Side chains at a nanobody interface with a DUF2977 protein

The target is a DUF2977 domain-containing protein from Bacillota, possibly a single domain of it. Its sequence: MQVLLNEQGFVLSFAFIGNMPDAIDAPEPADPMHFAEHYSAYKLIDGQLTFDAEQDKALQNDALLDDLRVRRERECFSVINRGQLWYDNLSAAQRTELQVWYAAWLAVTDTLVVPEWPEWIT

The binder is a 115-residue nanobody (VHH). Its starting sequence: QVQLVESGGGLVQAGGSLRLSCAASGFTISSHNMAWYRQAPGKEREWVAAIHSLGGLTKYADSVKGRFTISRDNAKNTVYLQMNSLKPEDTAVYYCYVYLRGAYWGQGTQVTVSA

Predicted structure:
């Protein structure tokens, strides 16, 4: 089979049949189904595709954080990026609450906490 | 109806340990990120620890990192906070938190750490 590796030696992509540019030859892994599901956590060590469980956990954790970033884009940044006319109609109390809410969303990947929606944001 | 009930607080000497529990009802904790907050007298409520709904991803405030451990038991619909090496500055009311379609807080449990 052929594999394409990143700078750290982890598998980026693979082909059982065919030729990929810049790919190298590698023997088939002992568990091809596990490899197909987790290939980005495999590294070529001494000519063998070796599973790195710590890398797999890190990749899974990164994916969970990315889901929160996507939600922040949809729910927070869409509100914050409203025009000046919207901002001009906010009270001082509403602007203060908005700043707290925004700061909480900026921290969401550090806290895992989705902040409480202000009741007045529609 | 969503409800969070904290328990396990009390009086403990510095260096001691406590385990807080947050029993959830009206939703399943396996679908939501859960967090612990605390509020000391005369201070604002502060975030302490959180656990992701999926997998074992946990986060901690720097002031408690290495001393506190958040965990969950999905079968009991309960979140835990194991607090070790307690200090007087950990004295606060501890609150469980979840965000569903709105924010939900428990009533809190008092933790008092004596010198």
């Amino acid at each position: 089979m052929q594999v394409l590796l990143n700078e750290q030696g982890f598998v980026l992509s693979f082909a059982f049949i065919g030729n990929m540019p810049d790919a190298i030859d590698a023997p088939e892994p002992a568990d091809p189904m596990h490899f197909a599901e987790h290939y980005s956590a495999y590294k070529l060590i001494d000519g063998q595709l070796t599973f790195d469980a710590e890398q797999d956990k890190a990749l899974q954790n990164d994916a969970l954080l990315d889901d929160l970033r996507v939600r922040r884009e949809r729910e927070c940044f869409s509100v914050i990026n409203r025009g000046q006319l919207w901002y001009d109609n906010l009270s001082a109390a509403q602007r203060t609450e908005l700043q707290v809410w925004y700061a909480a969303w900026l921290a969401v990947t550090d806290t895992l906490v989705v902040p409480e929606w202000p009741e007045w944001i529609t | 109806q969503v409800q969070l009930v904290e328990s396990g607080g009390g009086l403990v000497q510095a260096g001691g340990s406590l385990r807080l529990s947050c029993a959830a009802s009206g939703f399943t904790i396996s679908s939501h990120n859960m967090a612990w907050y605390r509020q000391a007298p005369g201070k604002e409520r502060e975030w302490v620890a959180a656990i992701h709904s999926l997998g074992g991803l946990t986060k901690y405030a720097d002031s408690v990192k290495g001393r506190f451990t958040i965990s969950r038991d999905n079968a009991k619909n309960t979140v835990y906070l194991q607090m070790n090496s307690l200090k007087p500055e950990d004295t606060a009311v501890y609150y469980c938190y979840v965000y569903l379609r709105g924010a939900y807080w428990g009533q809190g449990t008092q933790v008092t750490v004596s010198a």

The site on the target combines a helical face bearing Asn61, Leu64 and Leu65 with a stretch from Thr109 to Trp117, where a helix gives way to a loop. The binder's CDR2 lies against the helical face and target Leu112, while CDR3 meets the loop farther along. Binder Asn33 in CDR1 and framework Trp47 hydrogen-bond to the target backbone at Leu112 and Thr111, respectively. Numbering is sequential along each chain and follows no antibody scheme.

All structures and binding effects here are computed predictions, not experimental measurements. Each candidate is made from the best design so far and compared with it.

1. The substitution I51Y replaces a CDR2 isoleucine that only grazes target Leu112. In terms of predicted binding, it is a large step backward from the starting design. The candidate has no reliable modelled position on the target. So slight a contact hardly explains the loss; the isoleucine may instead support the shape of CDR2.

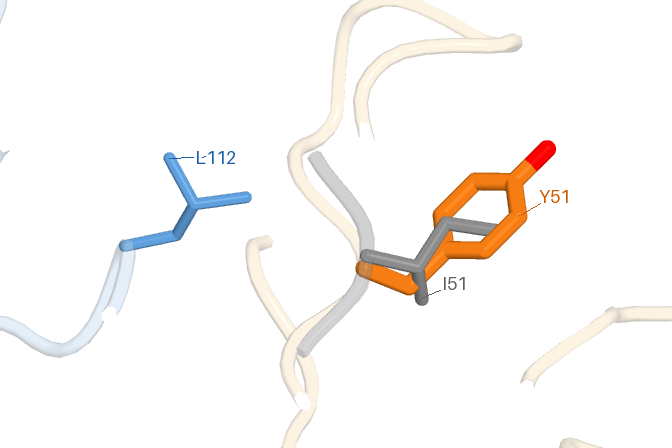
Binder substitution I51Y near target Leu112, laid onto the earlier design's pose, with the old side chain gray, the new one orange and the target blue. The close-ups each come from a single predicted structure, whose polar contacts are dashed; the discussion ignores those that don't recur across predictions.

2. A103H puts histidine in place of a CDR3 alanine at the edge of contact with target Glu116. In silico, it should lower affinity sharply. No convincing complex emerges, perhaps because a ring needs more room beside the target loop than a methyl group does.

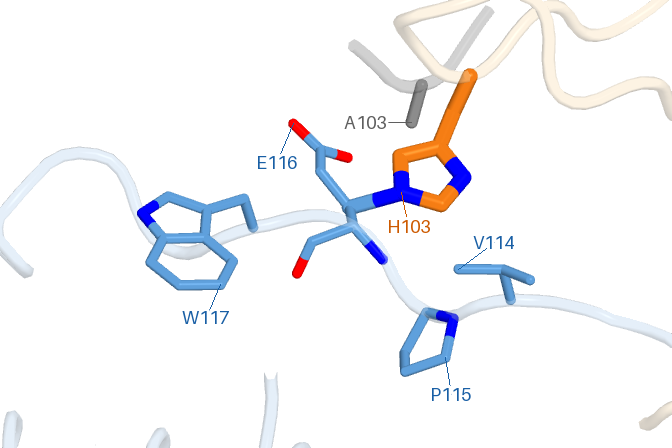
Binder substitution A103H with target Val114, Pro115, Glu116 and Trp117.

3. I51W/L57T/K59N alters three CDR2 residues. Binder Ile51 brushes target Leu112, binder Leu57 rests on target Asn61, Leu64, Leu65 and Leu112, and binder Lys59 lies against target Asp110 and Leu112. With these substitutions, the target is expected to find the binder a much looser partner. Its placement becomes uncertain. Shortening two packed side chains could cost buried surface, but this candidate cannot separate that from the effect of the tryptophan.

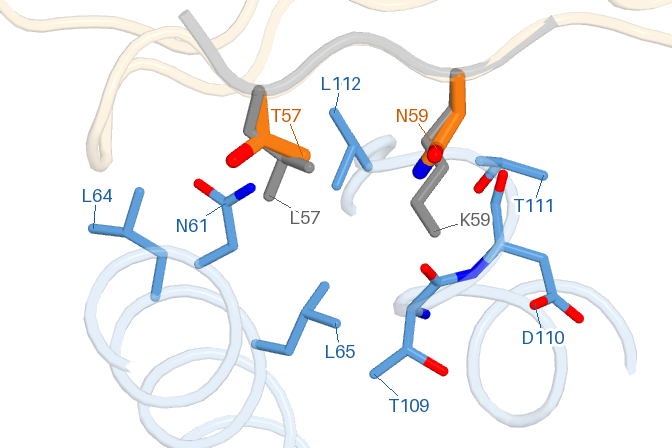
Binder substitutions L57T/K59N on the earlier pose, with target residues including Asn61, Leu64, Asp110 and Leu112.

4. Consider L57N, which changes only the binder leucine spanning the helical face and target Leu112. It is predicted to hurt binding badly. No dependable pose is found. Asparagine is close to leucine in size but polar, which suggests that the target's cluster of leucines needs a nonpolar partner.

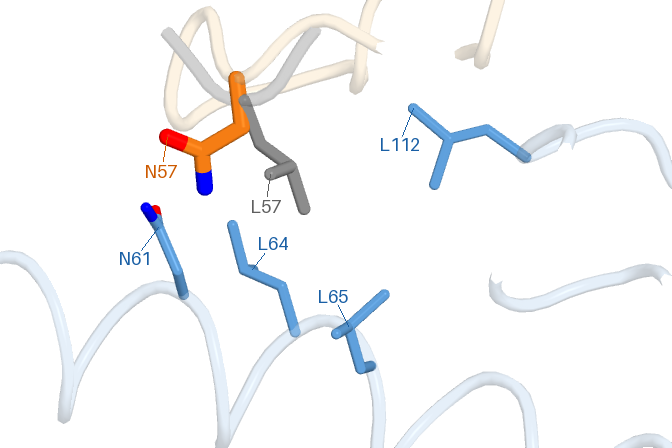
Binder substitution L57N on the earlier pose, with target Asn61, Leu64, Leu65 and Leu112.

5. S53P replaces a CDR2 serine that has no lasting contact with the target. The predicted outcome is a large loss of affinity. The complex is poorly defined, and no direct contact accounts for that. Proline restricts the backbone and removes an amide hydrogen, so it may distort the loop carrying binder His52 and Leu54.

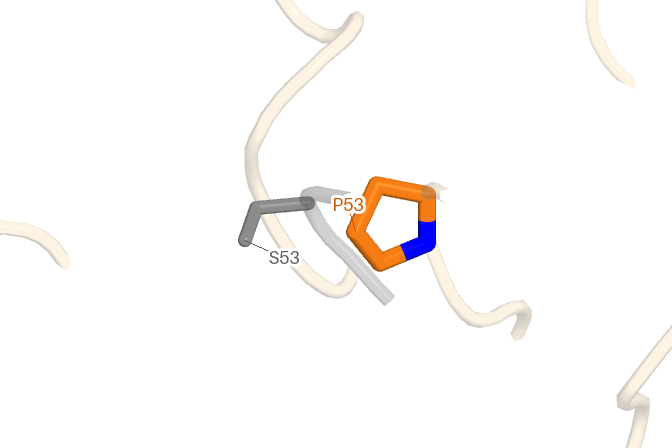
Binder substitution S53P, with no target residue near enough to draw.

6. L54F exchanges a CDR2 leucine resting on target Leu64 for phenylalanine. For modelled binding, this is a major setback relative to the best design so far. The binder cannot be placed with confidence. Both side chains are hydrophobic, so the ring's size or rigidity is the likelier problem.

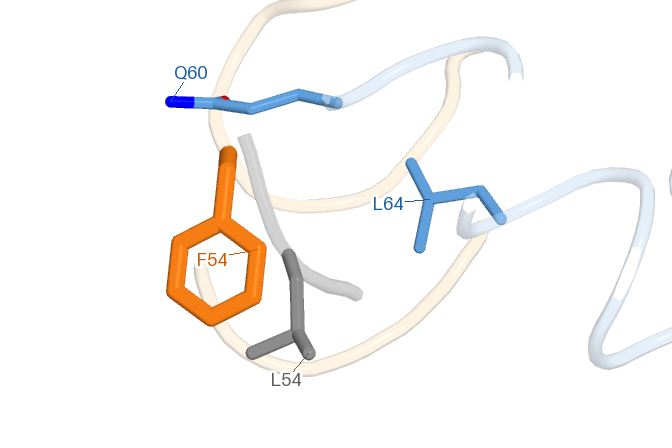
Binder substitution L54F with target Gln60 and Leu64.

7. N33M/H52M/Y99V reaches into all three CDRs. Binder Asn33 hydrogen-bonds to the backbone of target Leu112, binder His52 sits against target Leu64 and Leu112, and binder Tyr99 leans on target Glu116. By computation, the combination should greatly reduce affinity. It yields no trustworthy pose. Methionine cannot reproduce the asparagine's hydrogen bond, a plausible cause, although any of the substitutions may contribute.

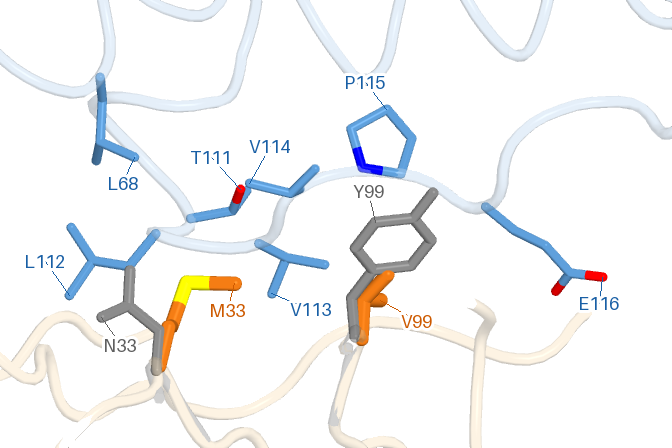
Binder substitutions N33M/Y99V on the earlier pose, with target Leu68 and Thr111 through Glu116.

8. A103S adds a hydroxyl to the binder alanine that just reaches target Glu116. If it is built in, the target is predicted to find the binder a tighter partner. Binder Ser103 now hydrogen-bonds to that glutamate. Serine probably suits the position because it supplies a donor to an acidic neighbour with little added bulk. A103S is carried forward.

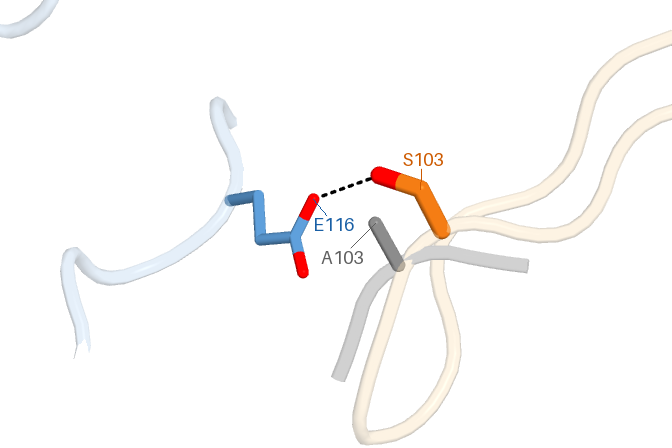
Binder substitution A103S with target Glu116.

9. Take Y97W, which enlarges the CDR3 aromatic residue lying against target Val113. It hurts predicted binding. Binder Trp97 still meets that valine, but binder Ser103 loses its hydrogen bond to target Glu116, and binder Tyr99 loses a contact it makes with target Val114 in the best design so far. The larger ring may nudge CDR3 out of alignment with the target loop.

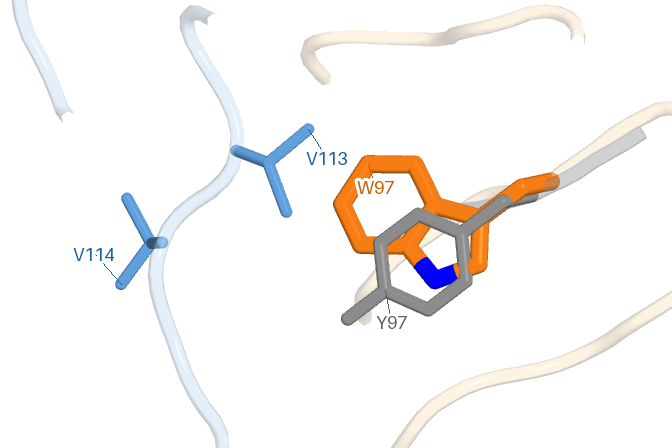
Binder substitution Y97W with target Val113 and Val114.

10. S103F replaces the binder serine that hydrogen-bonds to target Glu116. The computed outcome is a steep loss of affinity. No credible bound arrangement is found. Phenylalanine has no side-chain donor, but neither does the original alanine, so crowding is the better guess, as with histidine here.

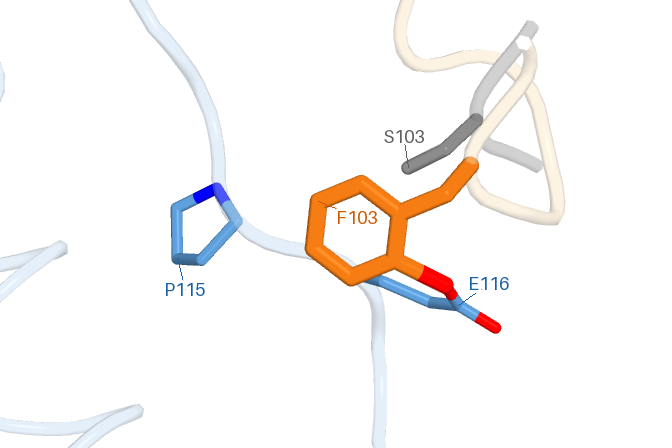
Binder substitution S103F with target Pro115 and Glu116.

11. N33I puts a branched hydrocarbon in place of the CDR1 amide bonded to the backbone of target Leu112. In predicted binding, it falls far behind the best design so far. Its position on the target is unresolved. Although the nearby target side chains are hydrophobic, isoleucine would leave a backbone group without its partner, which probably outweighs any added packing.

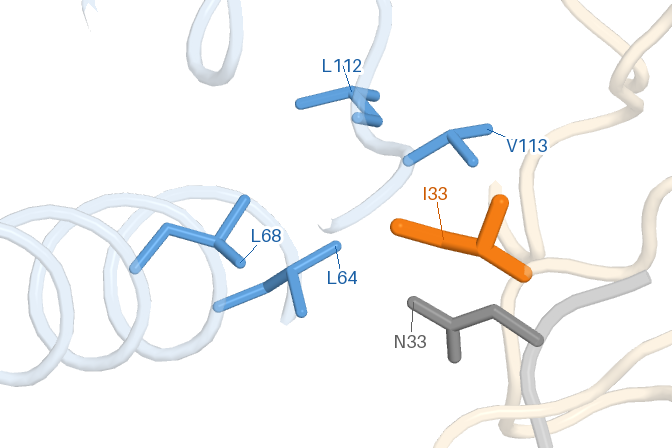
Binder substitution N33I with target Leu64, Leu68, Leu112 and Val113.

12. G102R introduces arginine at a CDR3 glycine with no consistent target contact. In silico, it should raise affinity. Binder Arg102 makes only glancing contact with target Glu116, too little to explain the gain by packing. Attraction between opposite charges may help, as may a less flexible backbone. G102R is kept alongside A103S.

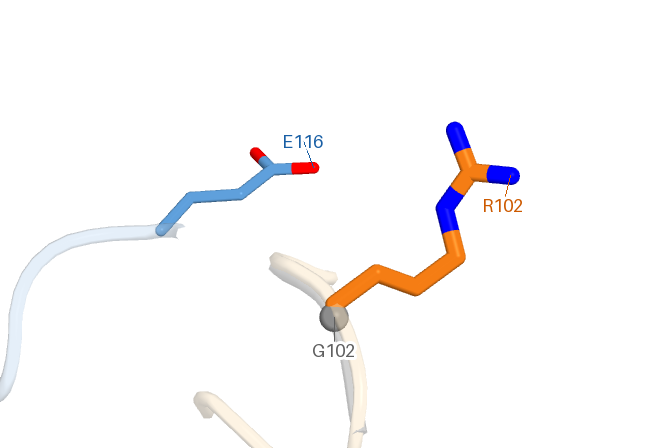
Binder substitution G102R with target Glu116.

13. Y97Q trades the binder ring that covers target Val113 for a flexible amide. With this change, the target is expected to find the binder a far looser partner. The modelled pose is unreliable. Together with Y97W, this suggests that the valine is best matched by a flat nonpolar face of about tyrosine's size.

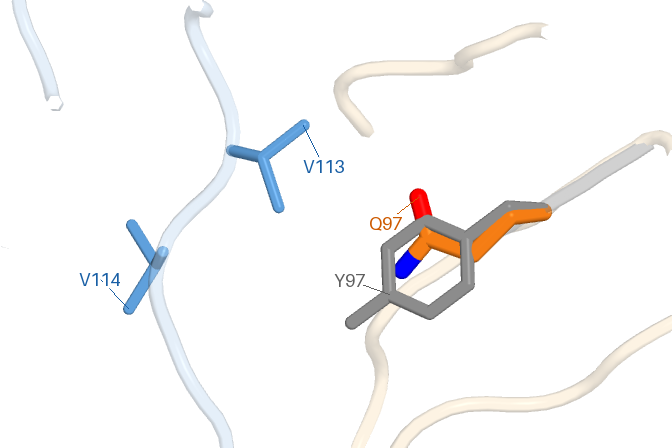
Binder substitution Y97Q on the earlier pose, with target Val113 and Val114.

14. Now consider I51W alone, at the binder isoleucine that skims target Leu112. It is predicted to damage binding severely. No well-defined complex results. Tyrosine and tryptophan fare alike here, consistent with large rings disturbing the support for CDR2. This substitution could therefore account for the loss in candidate 3 by itself.

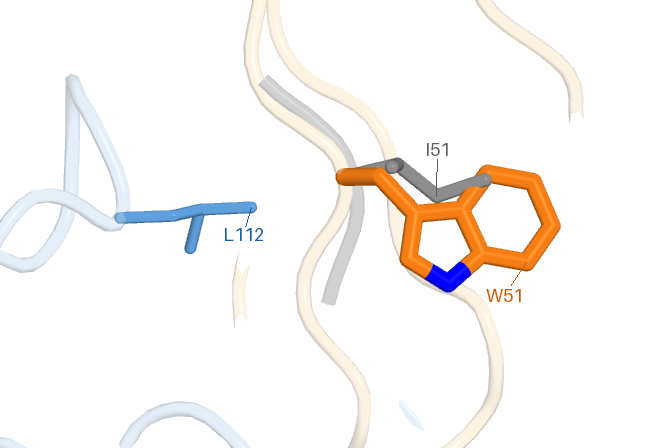
Binder substitution I51W on the earlier pose, with target Leu112.

15. L54F/Y99W/S103H enlarges three side chains. Binder Leu54 contacts target Leu64, binder Tyr99 lies along target Val114 and Glu116, and binder Ser103 hydrogen-bonds to that glutamate. The prediction is a large loss of affinity. The binder finds no clear seat. L54F and histidine at binder position 103 are each unfavorable alone, so little can be concluded about Y99W.

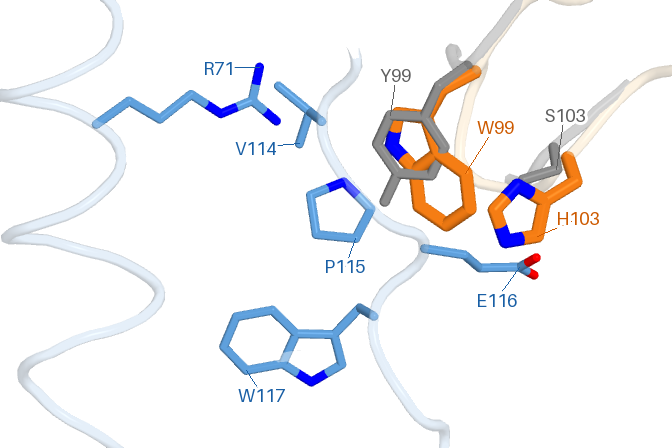
Binder substitutions Y99W/S103H on the earlier pose, with target Arg71 and Val114 through Trp117.

16. A50V/L54M/L57F reshapes the hydrophobic face of CDR2. Binder Ala50 touches target Leu112, binder Leu54 touches target Leu64, and binder Leu57 meets both, along with target Asn61 and Leu65. In terms of computed binding, this is a long step backward. No pose is convincing enough to interpret. The face remains nonpolar, so shape is the likely difficulty, though no single substitution can be blamed.

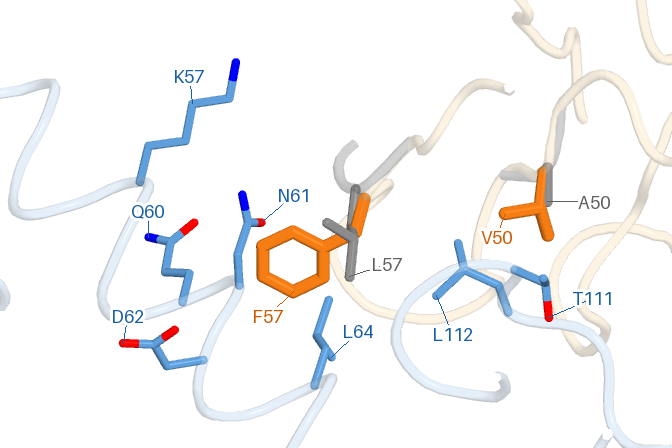
Binder substitutions A50V/L57F on the earlier pose, with target residues including Asn61, Leu64, Thr111 and Leu112.

17. L100I moves the branch point of a CDR3 side chain that makes no sustained target contact. By computation, it should leave affinity about the same. Binder Ile100 likewise stays clear of the target, which probably explains the indifference. The best design so far keeps its leucine.

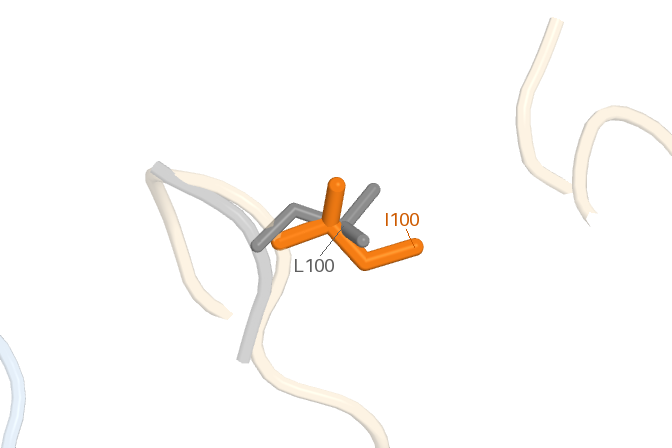
Binder substitution L100I, with no target residue within drawing distance.

18. L54E/Y99V/L100I changes binder Leu54, which rests on target Leu64, binder Tyr99, which contacts target Val114 and Glu116, and the noncontacting binder Leu100. With all three, the target is predicted to find the binder a tighter partner, and they are carried forward. Binder Glu54 only grazes target Leu64, binder Val99 retains just the contact with target Glu116, and binder Ile100 still has no steady contact. Meanwhile, binder Arg102 settles against target Glu116, and binder Ser103 gains a backbone hydrogen bond to it. The smaller valine may let CDR3 draw closer, but the gain belongs to the combination.

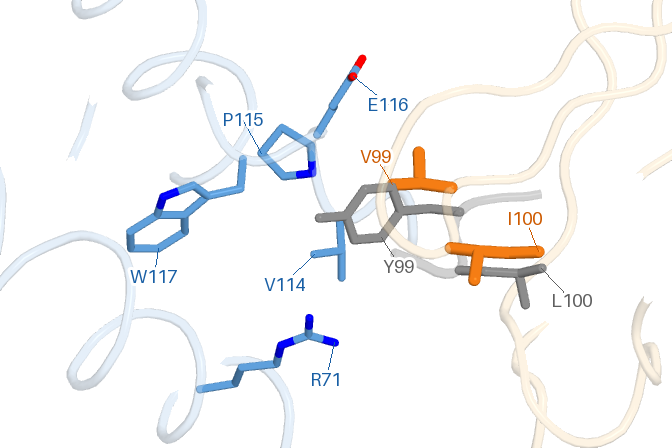
Binder substitutions Y99V/L100I with target Arg71 and Val114 through Trp117.

19. A50M/L57T/Y97I replaces binder Ala50 beside target Leu112, binder Leu57 between that leucine and the helical face, and binder Tyr97 over target Val113. The predicted outcome is a heavy loss of affinity. The bound arrangement is again uncertain. Crowding by methionine, reduced packing by threonine and removal of the aromatic ring are all possible causes.

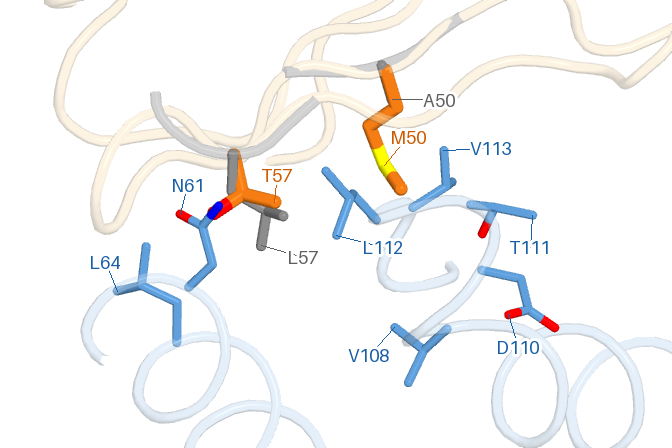
Binder substitutions A50M/L57T on the earlier pose, with target residues including Asn61, Leu64, Leu112 and Val113.

The best design overall is candidate 18, carrying L54E/Y99V/L100I/G102R/A103S. It is predicted to bind far better than the starting design, with moderate confidence in its modelled interface. Its sequence: QVQLVESGGGLVQAGGSLRLSCAASGFTISSHNMAWYRQAPGKEREWVAAIHSEGGLTKYADSVKGRFTISRDNAKNTVYLQMNSLKPEDTAVYYCYVVIRRSYWGQGTQVTVSA

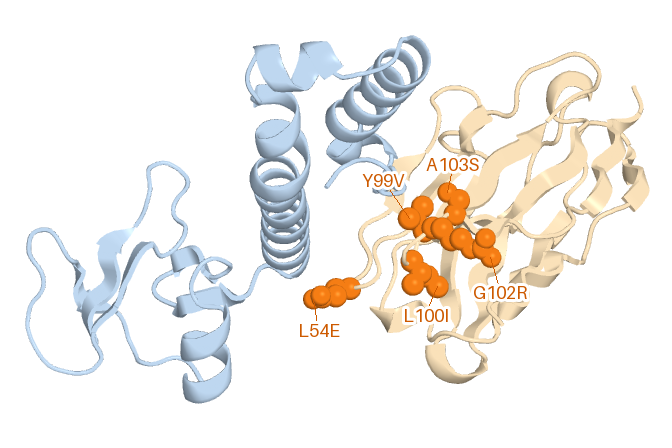
The whole final complex, with the target pale blue, the binder pale orange and side chains that differ from the start as orange spheres.

Around target Leu64, Leu112 and Val113, the predictions favor a closely fitted surface anchored by hydrogen bonds to the target backbone. Single substitutions support keeping the amide of binder Asn33, the aliphatic side chain of binder Leu57 and the ring of binder Tyr97. Binder Trp47, Ala50, His52 and Lys59 complete this surface, although none is tested alone.

At target Glu116, the predictions favor a small hydrogen-bond donor at binder position 103 and arginine at 102. Binder Glu54, Val99 and Ile100 are favored as a set. The changes to avoid in the binder are aromatic rings at 51, 54 and 103, proline at 53, a nonpolar replacement at 33, a polar one at 57, and either an amide or a larger ring at 97. In these models, the target rewards polar partners for its loop glutamate and gives nothing for extra hydrophobic bulk.